# Nanobody interface with a Band 7 domain-containing protein

The target was a Band 7 domain-containing protein from Dinophyceae.

Target sequence: MASRYQRIVAWLQVTNNQKNLARFGGGMSFCVLTMMSMKRVTPGHVGLIEDWQGTLRPYIYDDSQLVLAIPFWHRLINMRLIPVKKRYIKEFKTKDGRDVEVRLVCRLQPKVHWIPEIYYKFGKDYGRGFLEKEASVDISEVVKTRTFAELISGTEDDVDAIAEEINQRIADACQFHKIKIAKDETSIVFLDPDDDDE

Starting nanobody, numbered sequentially along the chain: EVQLVESGGGLVQAGGSLRLSCAASGFTISGKLLYWYRQAPGKEREWVAAISSENLILYADSVKGRFTISRDNSKNTVYLQMNSLKPEDTAVYYCNVDDEESNEAGYGYWGQGTQVTVSS

Folding the sequences together gives this model.
């Protein structure tokens, strides 16, 4: 009886010490978790908080705030609001089956009120996502209707007309997806991929 | 006539302060995204600060904590308070106004610029 009672008391004291260690460790873990949860929005960007299920909070954060994003449950998504210059270089098939290198340079900006939808469509690097998913299709559809000679050896006026057709298709796609484009800064150049001067 | 006029630039010693103003005429700044840019001699124009119509405020990393952008819609004016100025802040400062609903990126109205010179 006394030894069972003494073991129960010792067990209760060990349990109480474990509770005190849990409180101390819990307090320290809470402080560390809180500090790890404090995030800042990247300069020139706005912040979105995405939970682990992919649902965005209904608020857009600026870079003047510390944002609470709990590790593993929340993610801070930085979406650039300031216009960004993007360069897109890919080879496309011409009508006659030859490869032409197309170099696109443009300046893009999201419409502020549409940033969450742009994120869902194209990701946090929306410019790259848009160019890879939408602009590439517009370029391909125009290039596949032209011969290699039309693009590389054509007159300046004829090549400029082809480039403007692509520019207009890209501008229309931007408008549809609520992405702003600087039309007068858009540059589209056609190059022979086998030219060593490149 | 649509016009942006920057003012408040000048010569200041390092560690000093300046307040830039950009007054808009011919349109309202309500509903617009407002920027400050700067261009040092021989360098590309670089973004400094932005404020949205809903007062989302953004700063370039090089000026954060030292510069403050604000807007006063009743005076149709945007401000840039520049504190703790450094010689590398020497540039022509431009304000820019962009319609948030426009399809054209970064090409609203530009001002003529105001010179800021920070001596060491």
């Amino acid at each position: 009886m006394a030894s069972r009672y003494q073991r129960i008391v010792a067990w209760l004291q060990v349990t109480n010490n474990q509770k005190n260690l849990a409180r101390f460790g819990g307090g320290m873990s809470f402080c560390v978790l809180t500090m790890m949860s404090m995030k800042r929005v990247t300069p020139g960007h706005v912040g979105l908080i995405e939970d682990w299920q992919g649902t965005l909070r209904p608020y857009i954060y600026d870079d003047s705030q510390l944002v609470l994003a709990i590790p593993f449950w929340h993610r801070l998504i930085n979406m650039r609001l300031i216009p960004v210059k993007k360069r897109y270089i890919k080879e496309f098939k011409t009508k006659d089956g030859r490869d032409v290198e197309v170099r696109l340079v443009c300046r893009l900006q999201p419409k502020v009120h549409w940033i969450p939808e742009i994120y869902y469509k194209f990701g946090k690097d929306y410019g790259r996502g848009f160019l890879e998913k939408e602009a590439s299709v517009d370029i391909s559809e125009v290039v596949k209707t032209r011969t290699f000679a039309e693009l590389i050896s054509g007159t300046e006026d004829d090549v400029d007309a082809i480039a403007e057709e692509i520019n207009q298709r890209i501008a229309d796609a931007c408008q549809f997806h609520k992405i702003k484009i600087a039309k007068d800064e858009t540059s589209i150049v056609f190059l022979d991929p086998d030219d060593d001067d490149e | 006539e649509v016009q942006l006029v920057e003012s408040g630039g000048g010569l200041v010693q390092a560690g000093g302060s300046l307040r830039l103003s950009c007054a808009a005429s011919g349109f309202t700044i309500s509903g617009k995204l407002l920027y400050w840019y700067r261009q040092a001699p021989g360098k590309e124009r670089e973004w400094v600060a932005a404020i949205s119509s809903e007062n989302l405020i953004l700063y370039a990393d090089s000026v954060k904590g030292r510069f403050t952008i604000s807007r006063d819609n009743s005076k149709n004016t945007v401000y840039l308070q520049m504190n703790s100025l450094k010689p590398e802040d020497t540039a022509v400062y431009y304000c820019n106004v962009d319609d948030e609903e426009s399809n054209e990126a970064g090409y609203g109205y530009w001002g003529q610029g105001t010179q800021v010179t920070v001596s060491s």

All structures and binding effects described here were predicted by computation, not measured in a laboratory.

## The CDR3 and CDR2 contact patches

The first design made the replacement A105E in the binder's CDR3. A105 had packed against target K180, I181 and A182, with a backbone hydrogen bond to I181. Incorporating A105E was predicted to reduce affinity sharply, and the starting nanobody remained the current lead. No reliable bound structure emerged, perhaps because this close-fitting site could not accommodate a long, charged side chain.

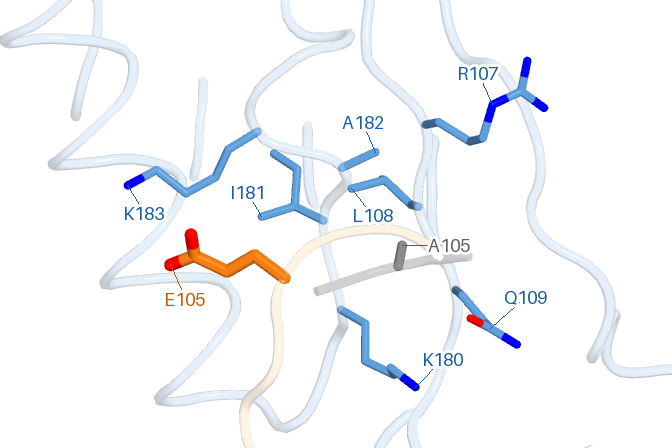
A105E overlaid on the earlier pose, with the old side chain in gray, the new one in orange, and target residues including K180, I181 and A182 in blue. Each close-up shows one of several predicted models, with close polar atoms joined by dashes; only those that persist from model to model count as bonds in the text.

The next design combined I57T in CDR2 with G106A and Y107R in CDR3. The backbones of I57 and G106 had hydrogen-bonded to target D62 and Q109 respectively, while Y107 grazed target E185. The predicted consequence was weakened binding, and the replacements were dropped. A106 bonded through its backbone to target R107 and Q109, and the new arginine formed a salt bridge with target D184. T57, however, only brushed target D62 and D63, so the lost CDR2 hydrogen bond may have outweighed the gains.

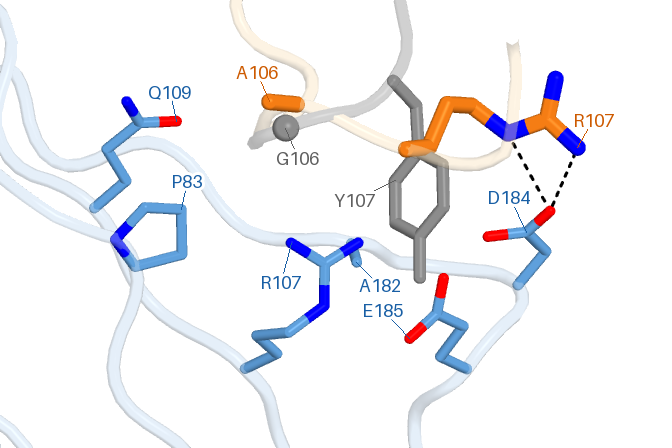
G106A and Y107R near target R107, Q109, D184 and E185.

L56K and L58Y were tried together in CDR2. L56 had rested on target I60 and D62, and L58 on target G44, H45, L81 and I82. With these replacements, the binder was expected to bind far less readily, so the current lead stood. The complex could not be modelled with confidence. Adding charge at one leucine site and bulk at the other plausibly disrupted nonpolar packing, though either could have been responsible.

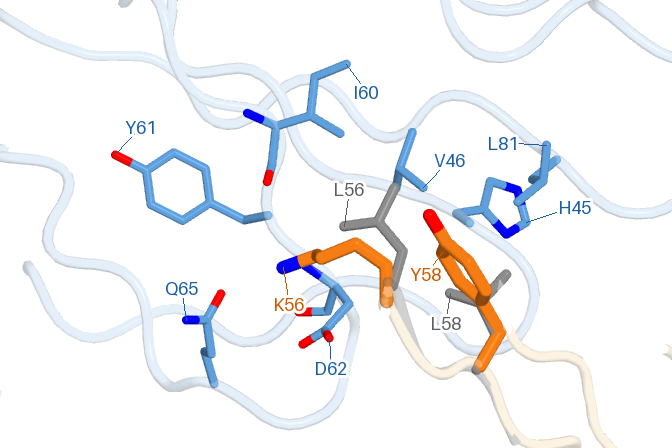
L56K and L58Y overlaid on the earlier pose, beside target H45, I60, D62 and L81.

I57H and Y59K changed the neighboring CDR2 positions, whose backbones had hydrogen-bonded to target D62 and D63 respectively. As far as predicted binding went, the pair was beneficial, and this design became the current lead. Both bonds survived, H57 added a backbone hydrogen bond to target D63, and K59 formed a salt bridge with that same aspartate. A positive charge probably suited this acidic loop, although neither replacement was tested alone.

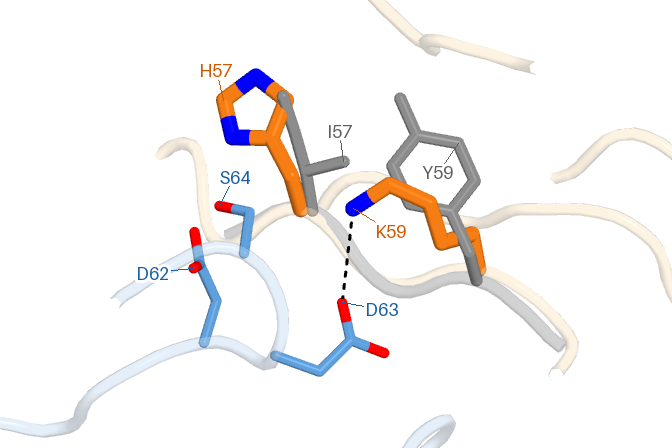
I57H and Y59K beside target D62, D63 and S64.

In CDR3, G106L was paired with Y107F. G106 had made its backbone bond to target Q109, and in the current lead Y107 packed against and hydrogen-bonded to target E185. Incorporating the pair left predicted affinity about the same, and it was not kept. L106 packed on target P83 and R107, but F107, lacking the hydroxyl, had no stable contact. Binder E101 also lost its backbone bond to target K111. The new packing may have roughly offset the lost polar contacts.

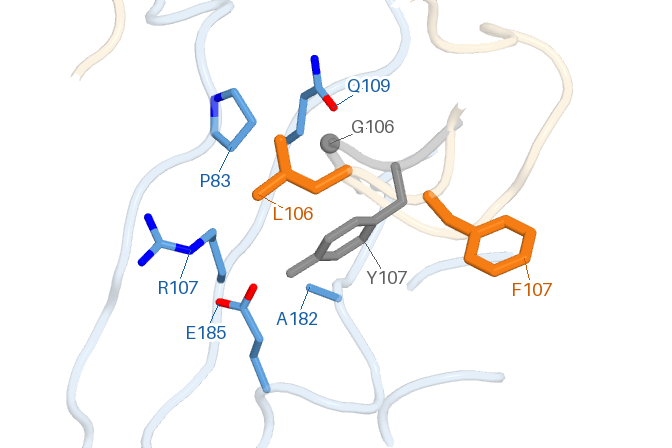
G106L and Y107F near target P83, R107, Q109 and E185.

## Loop positions around target D62, K111 and K180

Another design joined N55Y in CDR2 to D99R in CDR3. N55 had lain at the fringe of target D62, and the backbone of D99 had bonded to target K180. The computed consequence was greatly weakened binding, leaving the current lead in place. No dependable pose was found. Turning an acid into a base near a target lysine may have been unfavorable, but the bulky tyrosine could also have contributed.

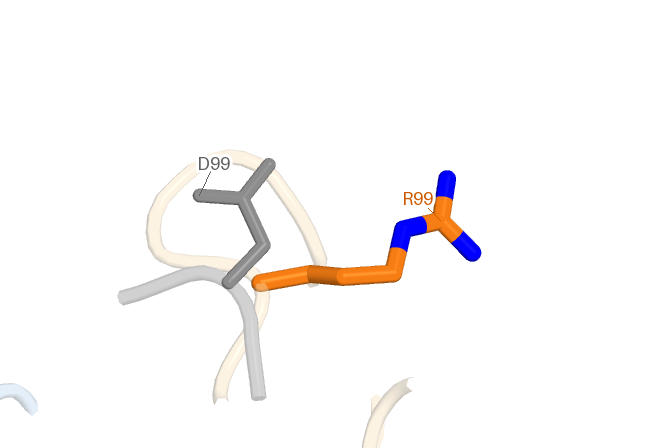
D99R, with no target residue close enough to be drawn.

L33P, L56F and E100R spanned all three CDRs. L33 had lightly touched target L81 and Q109, L56 had packed on target I60 and D62, and E100 on target V112. Carrying these, the binder was predicted to engage the target much less readily, and they were discarded. Its position on the target was uncertain. Proline could have distorted the backbone, phenylalanine crowded the leucine site, or arginine been repelled by nearby target lysines.

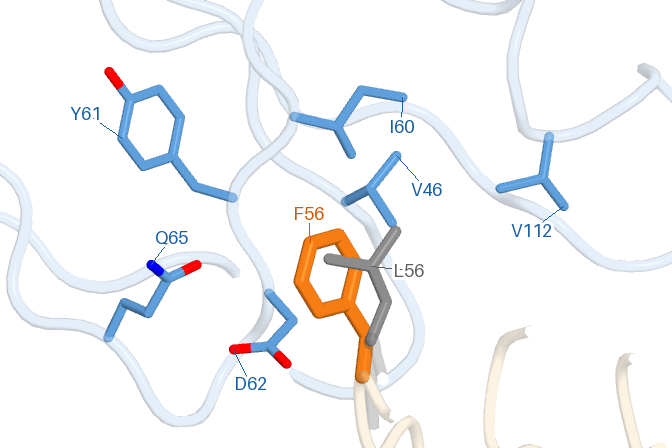
L56F beside target V46, I60, Y61 and D62.

L56I came with the CDR3 replacements D98G and S102D. L56 had sat against target I60 and D62, D98 had formed a salt bridge with target K180, and S102 had skimmed target K111 and K180. For predicted binding, the combination was highly detrimental and was not adopted. No trustworthy complex was obtained. Isoleucine branches closer to the backbone than leucine and may have fitted poorly, while glycine may have loosened CDR3.

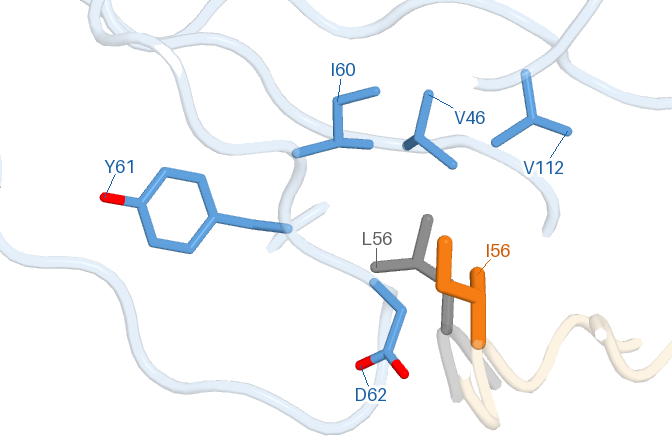
L56I near target V46, I60, D62 and V112.

E101D and S102K altered adjacent CDR3 residues. The backbone of E101 had bonded to target K111, and S102 had made only glancing contact with target K111 and K180. Incorporating them was predicted to reduce affinity, so the current lead was unchanged. D101 kept the backbone bond and K102 stayed peripheral, while binder G106 lost its bond to target Q109. Placing a lysine beside the target's lysines may have cost some electrostatic attraction.

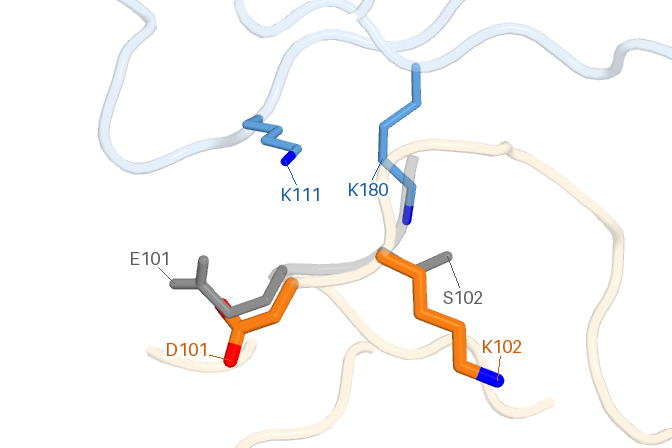
E101D and S102K beside target K111 and K180.

Further along CDR3, E104Y was combined with A105V. E104 had loosely bordered target residues K180 through D184, while A105 had packed on K180, I181 and A182 and bonded to the I181 backbone. The predicted consequence was strengthened binding, and this became the current lead. Y104 packed on target I181 and K183, and V105 kept alanine's contacts while also reaching target P83. Better surface coverage probably explained the gain, which came despite losing the bond from binder G106 to target Q109. Position 105 apparently had room for a compact nonpolar group, though not for glutamate.

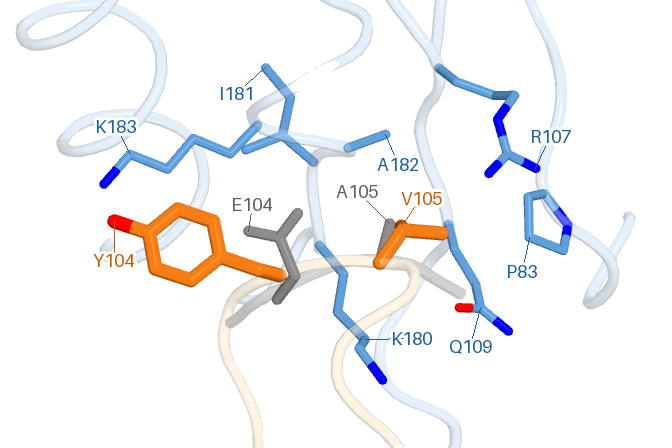
E104Y and A105V against target P83, K180, I181, A182 and K183.

## CDR2 and CDR3 near target V112, H113 and L81

One design carried E54Q and H57Y in CDR2 with S102Q in CDR3. E54 had packed on target H113, H57 had bonded through its backbone to target D62, and S102 had sat at the edge of target K111 and K180. So modified, the binder was expected to bind far less readily, and the current lead was retained. Q54 shifted to target V112, while Y57 and Q102 kept similar contacts. Binder K64 and E100 gained contacts, but K59 lost its salt bridge to target D63. That loss may have mattered, although the contacts did not explain so large a drop.

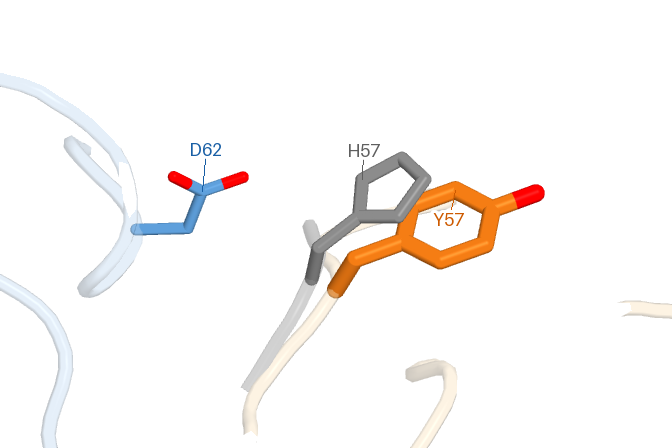
H57Y beside target D62.

N55I in CDR2 was then paired with E101R in CDR3. N55 had just reached target D62, and E101 had made its backbone bond to target K111. In terms of computed binding, the pair was strongly detrimental and was set aside. No convincing pose resulted. Charge reversal next to the target lysine was a plausible cause, though it could not be separated from the isoleucine's effect.

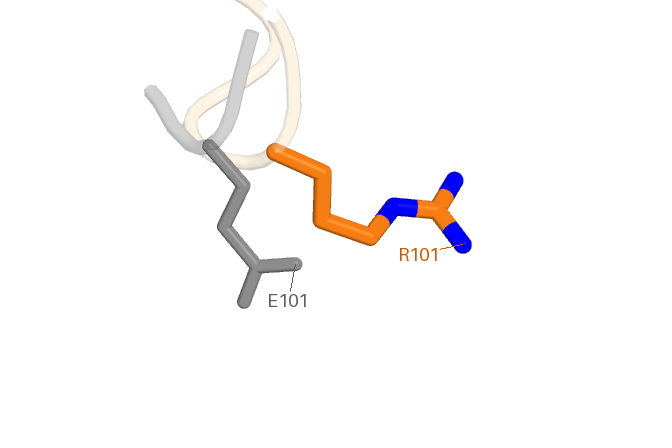
E101R, with no target residue near enough to appear.

S52T was tried alone, at a CDR2 position that had no consistent target contact. Incorporating it was predicted to boost affinity, and the design became the current lead. T52 lightly touched target L81 and V112, while binder L58 stopped packing on target D62. The added methyl group may have filled a little space by those nonpolar residues or steadied the loop, but such faint contacts offered only a partial explanation.

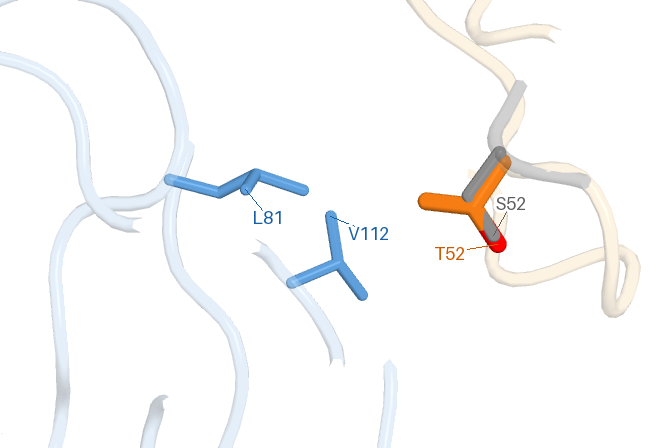
S52T near target L81 and V112.

E54D and N55P in CDR2 were combined with D98E in CDR3. In the current lead, E54 hydrogen-bonded to target H113, N55 grazed target D62, and D98 formed its salt bridge with target K180. The modelled consequence was strengthened binding, and all three were carried forward. D54 and P55 only brushed the target, E98 made no lasting contact, and binder K59 lost a backbone bond to target G44. Elsewhere, H57 gained a hydrogen bond to target D62, and binder Y107 packed on and bonded to target D184. The benefit was therefore probably indirect, perhaps through proline stiffening CDR2.

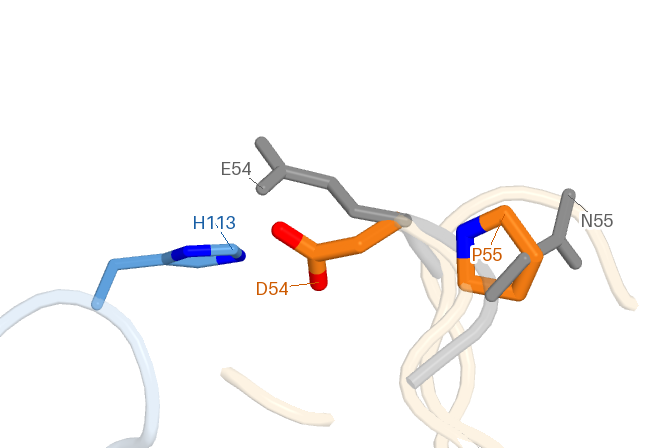
E54D and N55P, shown with target H113.

L58Y in CDR2 was tested with E100N in CDR3. L58 had packed on target G44, H45 and L81, while E100 had packed on target V112 and bonded through its backbone to target K180. With both changes, the binder was predicted to bind much less readily, and the current lead stayed. The complex could not be placed reliably. This echoed the earlier L58Y design and suggested that tyrosine was too large there, although both designs carried another replacement.

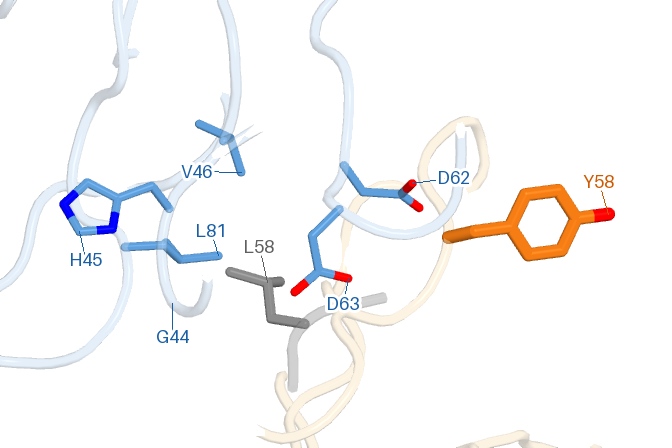
L58Y overlaid on the earlier pose, among target G44, H45, V46 and L81.

## The whole interface

The best design carried S52T, E54D, N55P, I57H, Y59K, D98E, E104Y and A105V. It was predicted to bind far better than the starting nanobody, with a confidently modelled interface.

Final sequence: EVQLVESGGGLVQAGGSLRLSCAASGFTISGKLLYWYRQAPGKEREWVAAITSDPLHLKADSVKGRFTISRDNSKNTVYLQMNSLKPEDTAVYYCNVEDEESNYVGYGYWGQGTQVTVSS

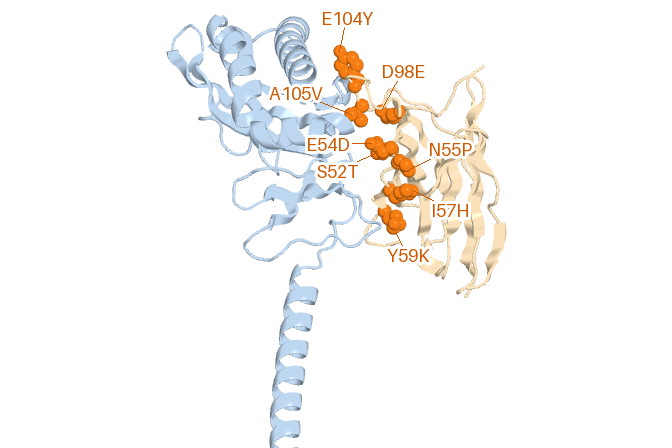
The final complex, with the target in pale blue, the binder in pale orange, and side chains that differ from the start as orange spheres.

In CDR2, the predictions favored leucines at 56 and 58 for packing on target I60, H45 and L81, with H57 and K59 engaging the acidic D62–D63 loop. Threonine was preferred to serine at 52. Outside that loop, binder Y35 hydrogen-bonded to target Q109, and W47 and D61 packed on the target around P43, G44 and I82, though none of these was varied.

In CDR3, the predictions favored an aromatic residue at 104 together with a small nonpolar one at 105, covering target I181, K183 and P83. Backbone bonds from N103 and V105 to target I181 held this stretch in place, and binder Y107 supplied a hydrogen bond to target D184. The acidic residues at 99 to 101 lay near target K111 and K180, whereas the salt bridge from position 98 appeared dispensable.

The clearest thing to avoid was glutamate at 105. The predictions also disfavored replacing either CDR2 leucine or adding positive charge at 99 to 102, although those changes were only seen in combination with others.